The target is a MarR family winged helix-turn-helix transcriptional regulator from Paenarthrobacter: MPDAIKSNLQAEINGRLTTLVNRANSLIIESVNEALQDFELTPTQYASLAMLGCNQGISSAKLARLVNVTPQSMGTIVSKFEERALVTRQPAEIHSRVMTLTLTKQGFKLMQAADDAVRIIERRITGSFSQAEIELFKALLRRIGDTETV

The starting design is a 94-residue minibinder: SLLEKAMDYFDEQIEEEGGEKFDKQQYDTGIYIIYEYFNENGDDGNFSKESFIETIEDYFKVDDDDEEDKEYYKFLKNVLLKAIDKVLEDLKNQ

Backbone model:
Amino acid sequence: MPDAIKSNLQAEINGRLTTLVNRANSLIIESVNEALQDFELTPTQYASLAMLGCNQGISSAKLARLVNVTPQSMGTIVSKFEERALVTRQPAEIHSRVMTLTLTKQGFKLMQAADDAVRIIERRITGSFSQAEIELFKALLRRIGDTETV
Amino acid sequence: SLLEKAMDYFDEQIEEEGGEKFDKQQYDTGIYIIYEYFNENGDDGNFSKESFIETIEDYFKVDDDDEEDKEYYKFLKNVLLKAIDKVLEDLKNQ
């Protein structure tokens, strides 16, 4: 391709919504990973603790669906949480043979501290936005997420 | 009840095939799949092996290229299906 055509195409690609969102996502993930290092949590492990905090007393299979990971991945995550004394398992009220998960006191404290660190990232990302801009941006992102793929 | 028979047959099938092959998470997943299936389809009546397989597939995001995920649950799926086969056999004999 002639150099002038390559330069124009690169500028167009760099300005596309898909490119901009991908770059923003990569920066956010790096920031979240860095914030979570002190807690020895991956983003998926943090999401799992947070989701369990919101939905105490659910099975690992249901937690896997809520976090969008395979049951194998959740099984590994839950085993690590048990080793760290962050969760416990007990029979469900709905059926005594169904096992459910709850956060321990230590697990809840770790989840809260990790969430505080992630909220600092949230504030830094949105620190130059007005409240109206924040609400519009969230609404547009939700509309993209609601779009069905063909 | 069919739910309790299925769970009992699941336990029996695990023991027949060597219980140490199952980890804690596989066992809990298997029990929950049985529970949810009969909770959604009723403890008495219109169930089939095909509808049970659909329940299994709803629980797993199956990526056809993910051989590790398929292998992890291959043994669990086999034990679940054998337990259901025993329930279906009991119904045919009543």

The site on the target spans helical residues such as A61, R65, P71, G75 and V78, the strand residues R89 and M99, and a loop carrying I94, H95, R97 and V98. All structures and effects here come from prediction, with no binding measured. Substitutions are always in the binder, and each variant is compared with the current lead, initially the starting design.

## Positions 3, 31 and 69

What does L3F+I31V+D69E do? It scores below the lead. Beforehand, binder L3 grazes target H95, I31 rests against R97 and V98, and D69 meets T70. The variant cannot be placed reliably on the target, and no single substitution can be blamed.

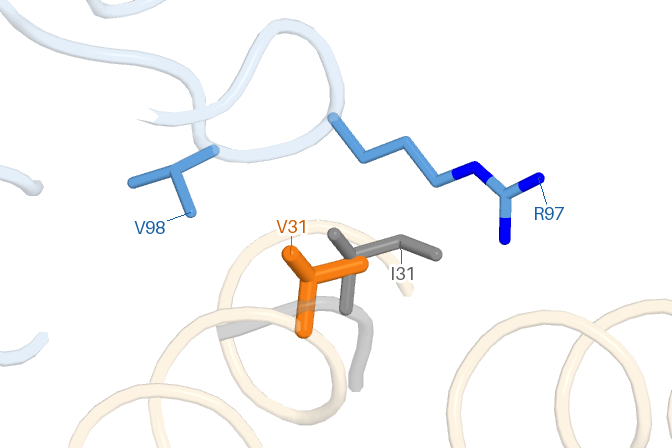
I31V beside target R97 and V98, with the old side chain gray, the new one orange and target residues blue. Only one of the repeated predictions is pictured each time, with dashes for its possible hydrogen bonds; the text counts only contacts that most of the models share.

## Position 8

Does D8N, in helix 1, change anything? It is predicted to be neutral. A salt bridge with target R97 becomes a hydrogen bond, and binder M7 loses its backbone hydrogen bond to R97. An uncharged polar partner appears sufficient here.

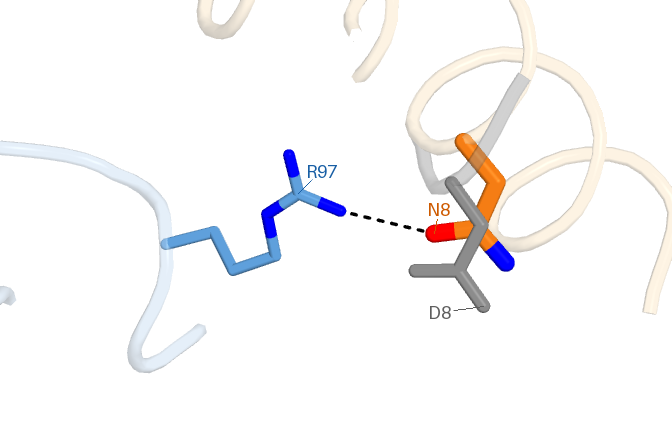
D8N with target R97.

## Position 61

How does the loop substitution K61R fare? It scores about level with the lead. Neither side chain holds a lasting contact with the target, which may explain the indifference.

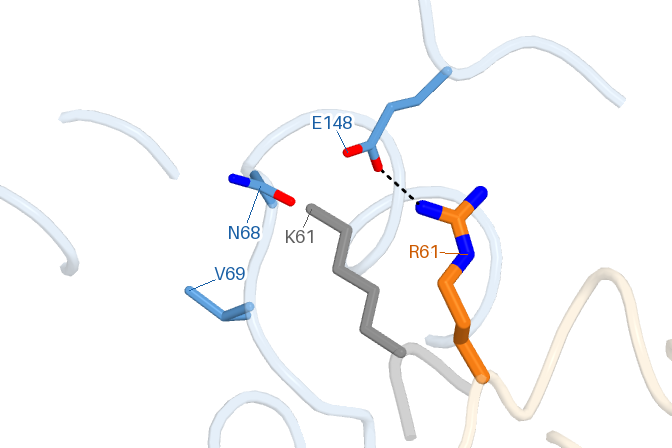
K61R with target N68, V69 and E148.

## Position 7

What follows from M7F, in helix 1? Expected affinity hardly moves. Phenylalanine lies against target H95 and R97 as methionine does, though the backbone hydrogen bond to R97 disappears. Either hydrophobic side chain seems able to cover this patch.

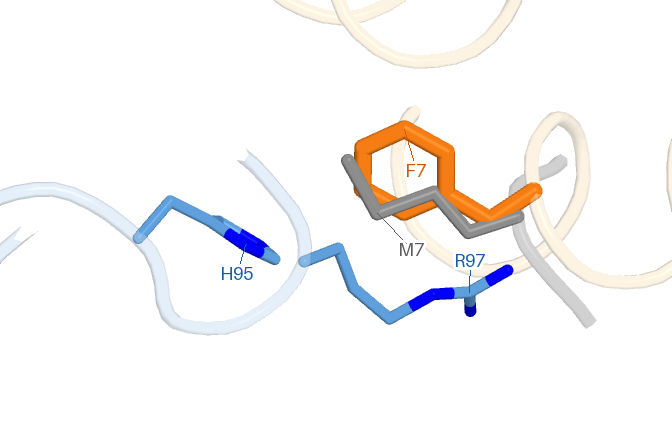
M7F with target H95 and R97.

## Position 59

What is the effect of Y59V, in helix 3? It is predicted to be neutral. Tyrosine contacts target A61 and R65 and hydrogen-bonds to R65, whereas valine only brushes these residues and P71. Binder Y32 also loses touch with target V98. The tyrosine's contacts apparently contribute little.

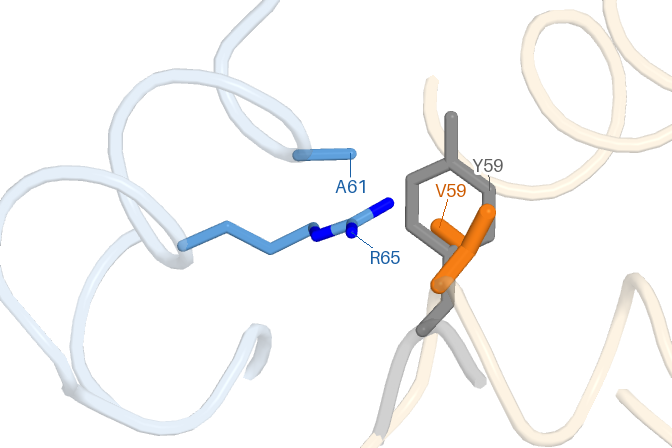
Y59V with target A61 and R65.

## Positions 7, 11 and 35

Where does M7S+D11W+Y35V land? Far below the lead, with no dependable bound structure. All the original residues face one target loop: M7 touches H95 and R97, D11 pairs with R97, and Y35 covers I94, H95 and V98. Losing hydrophobic bulk and a charge together plausibly undoes this grip, but their shares are unknown.

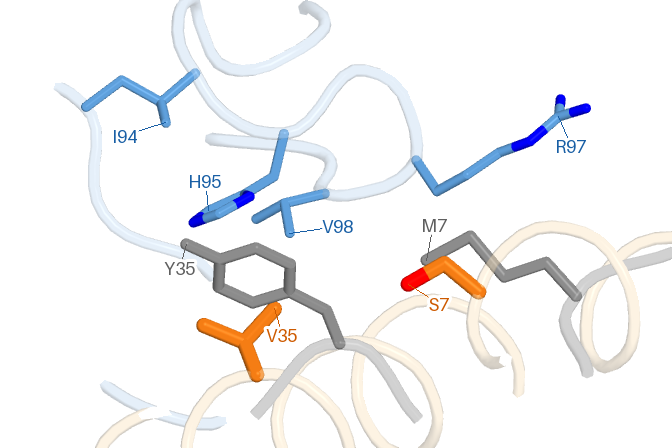
Y35V and M7S with target I94, H95, R97 and V98.

## Position 35

And Y35K alone, in helix 2? It is expected to reduce affinity sharply. The tyrosine ring lies across target I94, H95 and V98, while with lysine no convincing complex emerges. A flexible, charged chain is probably a poor cover for this largely nonpolar patch, especially near the positive R97.

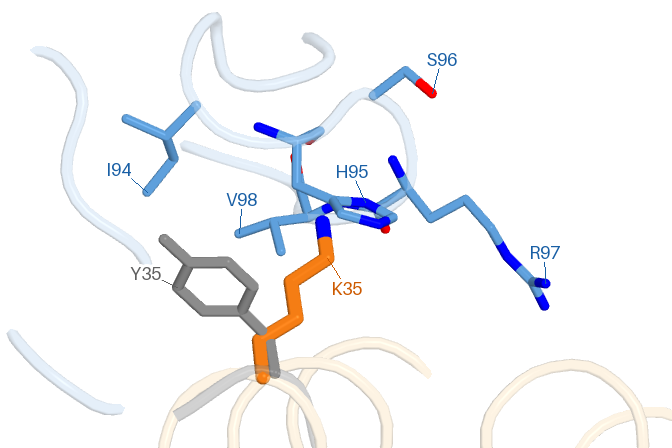
Y35K, laid onto the earlier design's pose, with target I94, H95, S96, R97 and V98.

## Positions 31, 59 and 68

How does I31E+Y59F+E68S compare? It is predicted to be strongly deleterious, and its placement is uncertain. In the lead, I31 sits against target R97 and V98, Y59 hydrogen-bonds to R65, and E68 to Q72. Since position 59 tolerates valine, a charge pressed against V98 is a likelier cause, though I31E is not tested alone.

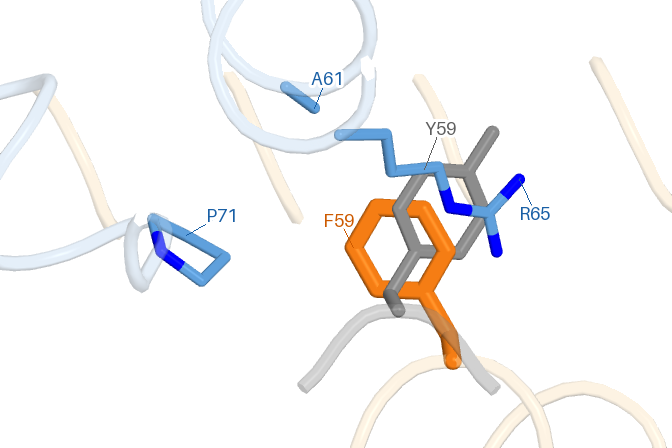
Y59F with target A61, R65 and P71.

## Position 73

What comes of Y73S, in helix 4? It scores above the lead and replaces it. Tyrosine touches target P71, while serine makes no persistent contact. Elsewhere, binder V62 reaches target N68 and D69 reaches Q72, and M7 loses its backbone bond to R97. The contacts offer no clear explanation for the gain.

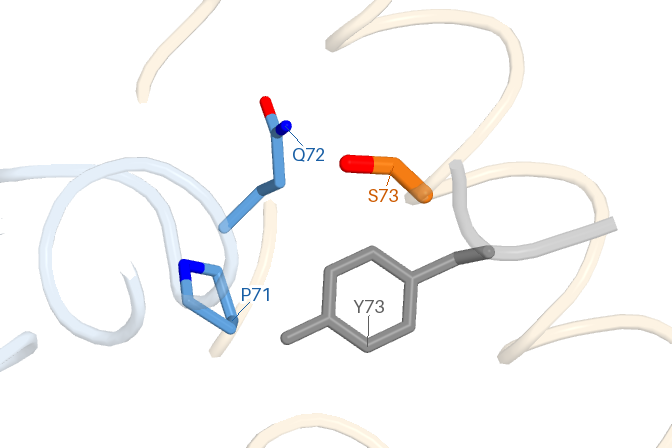
Y73S with target P71 and Q72.

## Positions 4, 25 and 35

What about E4F+Q25E+Y35W? The combination is expected to reduce affinity. F4 trades a hydrogen bond to target H95 for packing, and W35 keeps the tyrosine's partners. E25 stays on G75 and gains a hydrogen bond to S60 and a salt bridge with R89, but leaves V78. Burying a charge may cost more than those bonds repay, although any of the substitutions could be responsible.

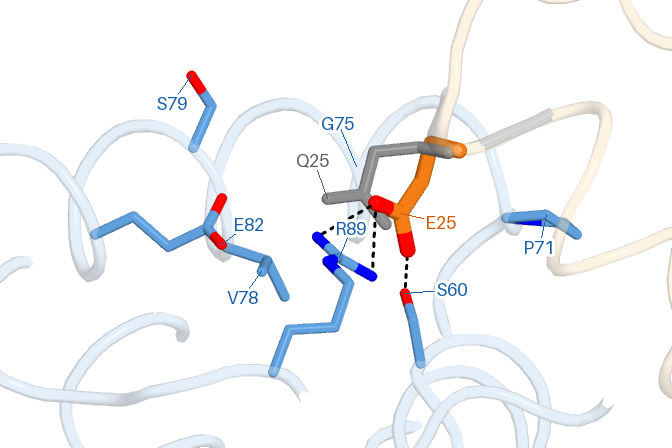
Q25E with target S60, P71, G75, V78, S79, E82 and R89.

## Position 36

Does E36Q, in helix 2, matter? It scores much like the lead. The salt bridge with target R65 vanishes, as does binder Y32's contact with V98. That charge pair seems dispensable, as solvent-exposed ones often are.

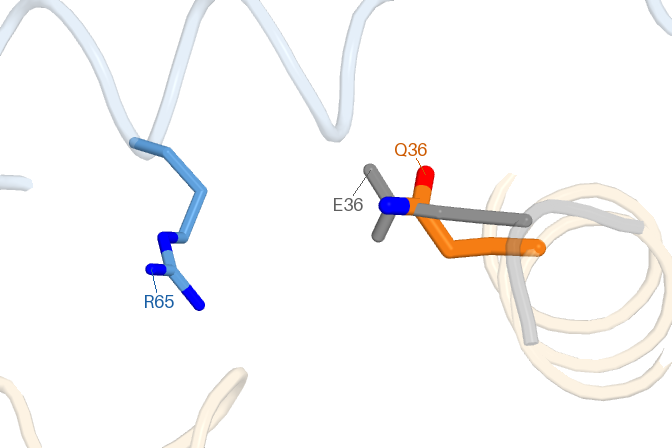
E36Q with target R65.

## Positions 14, 46 and 62

What does I14L+N46K+V62P bring? It is predicted to be neutral. Positions 14 and 46 engage the target neither before nor after. Proline at loop position 62 extends valine's contact with target N68 to V69 and T70, so touching more residues does not guarantee a gain.

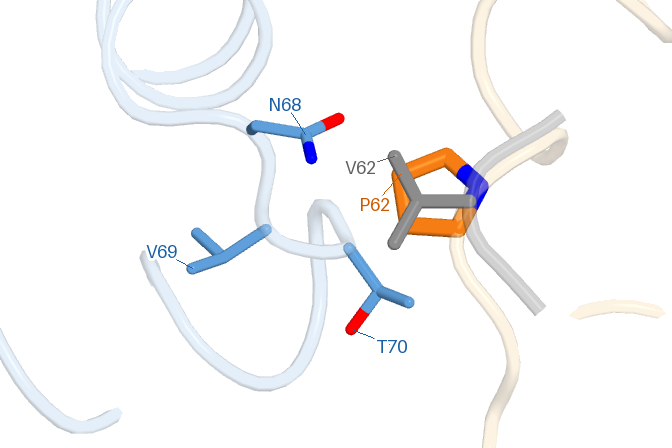
V62P with target N68, V69 and T70.

## Position 25

How does Q25F, in helix 2, perform? It is expected to enhance affinity and becomes the current lead. Glutamine rests on target G75 and V78, and phenylalanine keeps both while reaching S79 and R89. Glycine's lack of a side chain leaves room on the target helix, which a flat, nonpolar ring probably fills well.

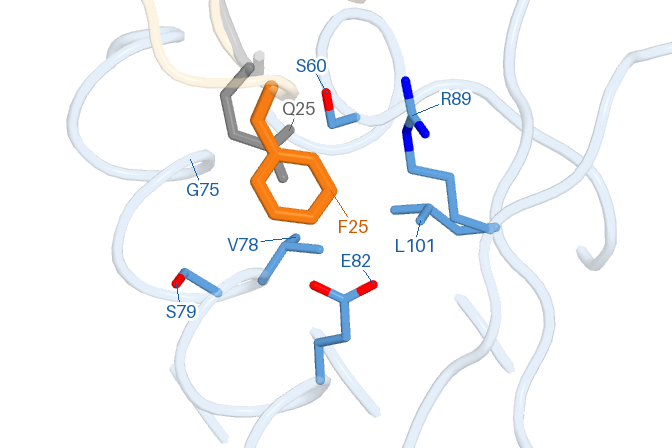
Q25F with target S60, G75, V78, S79, E82, R89 and L101.

## Positions 59, 60 and 73

What happens with Y59L+F60H+S73Y, which restores the original tyrosine at 73? It is predicted to be beneficial and is carried forward. L59 keeps target R65 but leaves A61, H60 takes over the contact with P71, and Y73 makes no stable contact where serine skims Q72.

Binder K61 now hydrogen-bonds to target N68, including its backbone, and touches V69. Meanwhile binder E36, V62 and D64 lose their links to target R65, N68 and T70, respectively. A rearranged binder loop may underlie the gain, but no substitution can be credited individually.

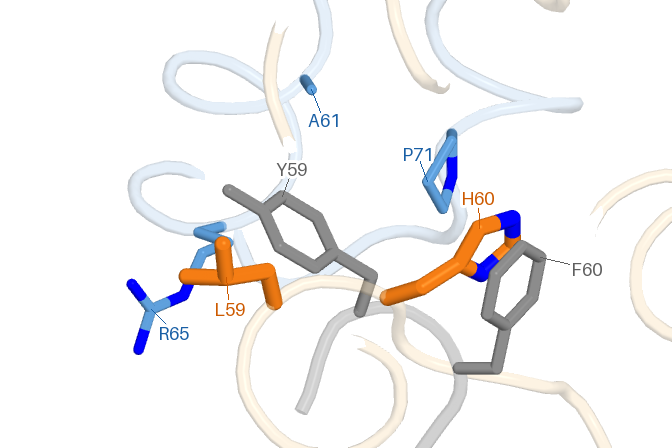
Y59L and F60H with target A61, R65 and P71.

## Position 25 again

How does F25I turn out? It scores below the lead, which stays in place. Isoleucine retains target G75 and V78 but misses S79, and binder T29, Y32 and K61 lose contact with target A61, K62 and V69, respectively. Hydrophobicity alone seems insufficient, and the ring's shape and reach probably count.

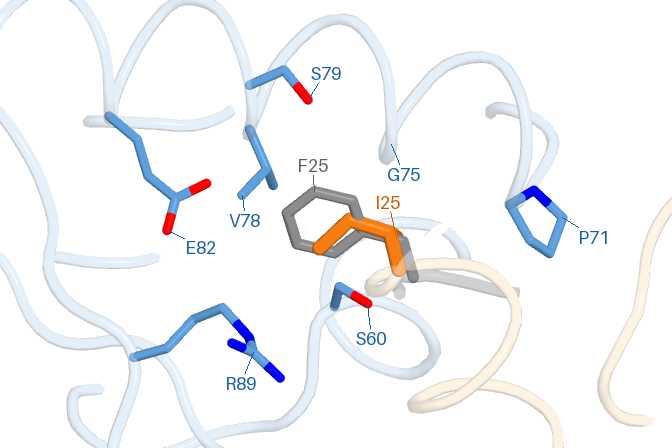
F25I with target S60, P71, G75, V78, S79, E82 and R89.

## What the predictions favor

The best design carries Q25F+Y59L+F60H and scores far above the start, with a confidently modelled interface: SLLEKAMDYFDEQIEEEGGEKFDKFQYDTGIYIIYEYFNENGDDGNFSKESFIETIEDLHKVDDDDEEDKEYYKFLKNVLLKAIDKVLEDLKNQ

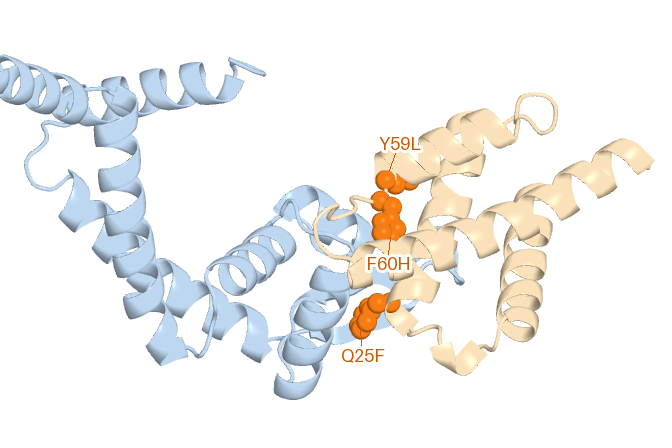
The final complex, with the target pale blue, the binder pale orange and side chains that differ from the start as orange spheres.

The predictions favor aromatic rings at two places on binder helix 2: phenylalanine at 25, over target G75, V78 and S79, and tyrosine at 35, over I94, H95 and V98. Isoleucine at 31 and aspartate at 11 are worth keeping against R97, though their substitutions appear only in combinations. Position 7 accepts methionine or phenylalanine, and position 8 aspartate or asparagine.

L59 and H60 are favored as a pair in the setting where K61 engages target N68, while the bonds from binder positions 36 and 59 to R65 look optional. Position 73 shows no consistent preference. The clearest things to avoid are lysine at 35 and isoleucine in place of the ring at 25, followed, less certainly, by acidic side chains at 25 or 31.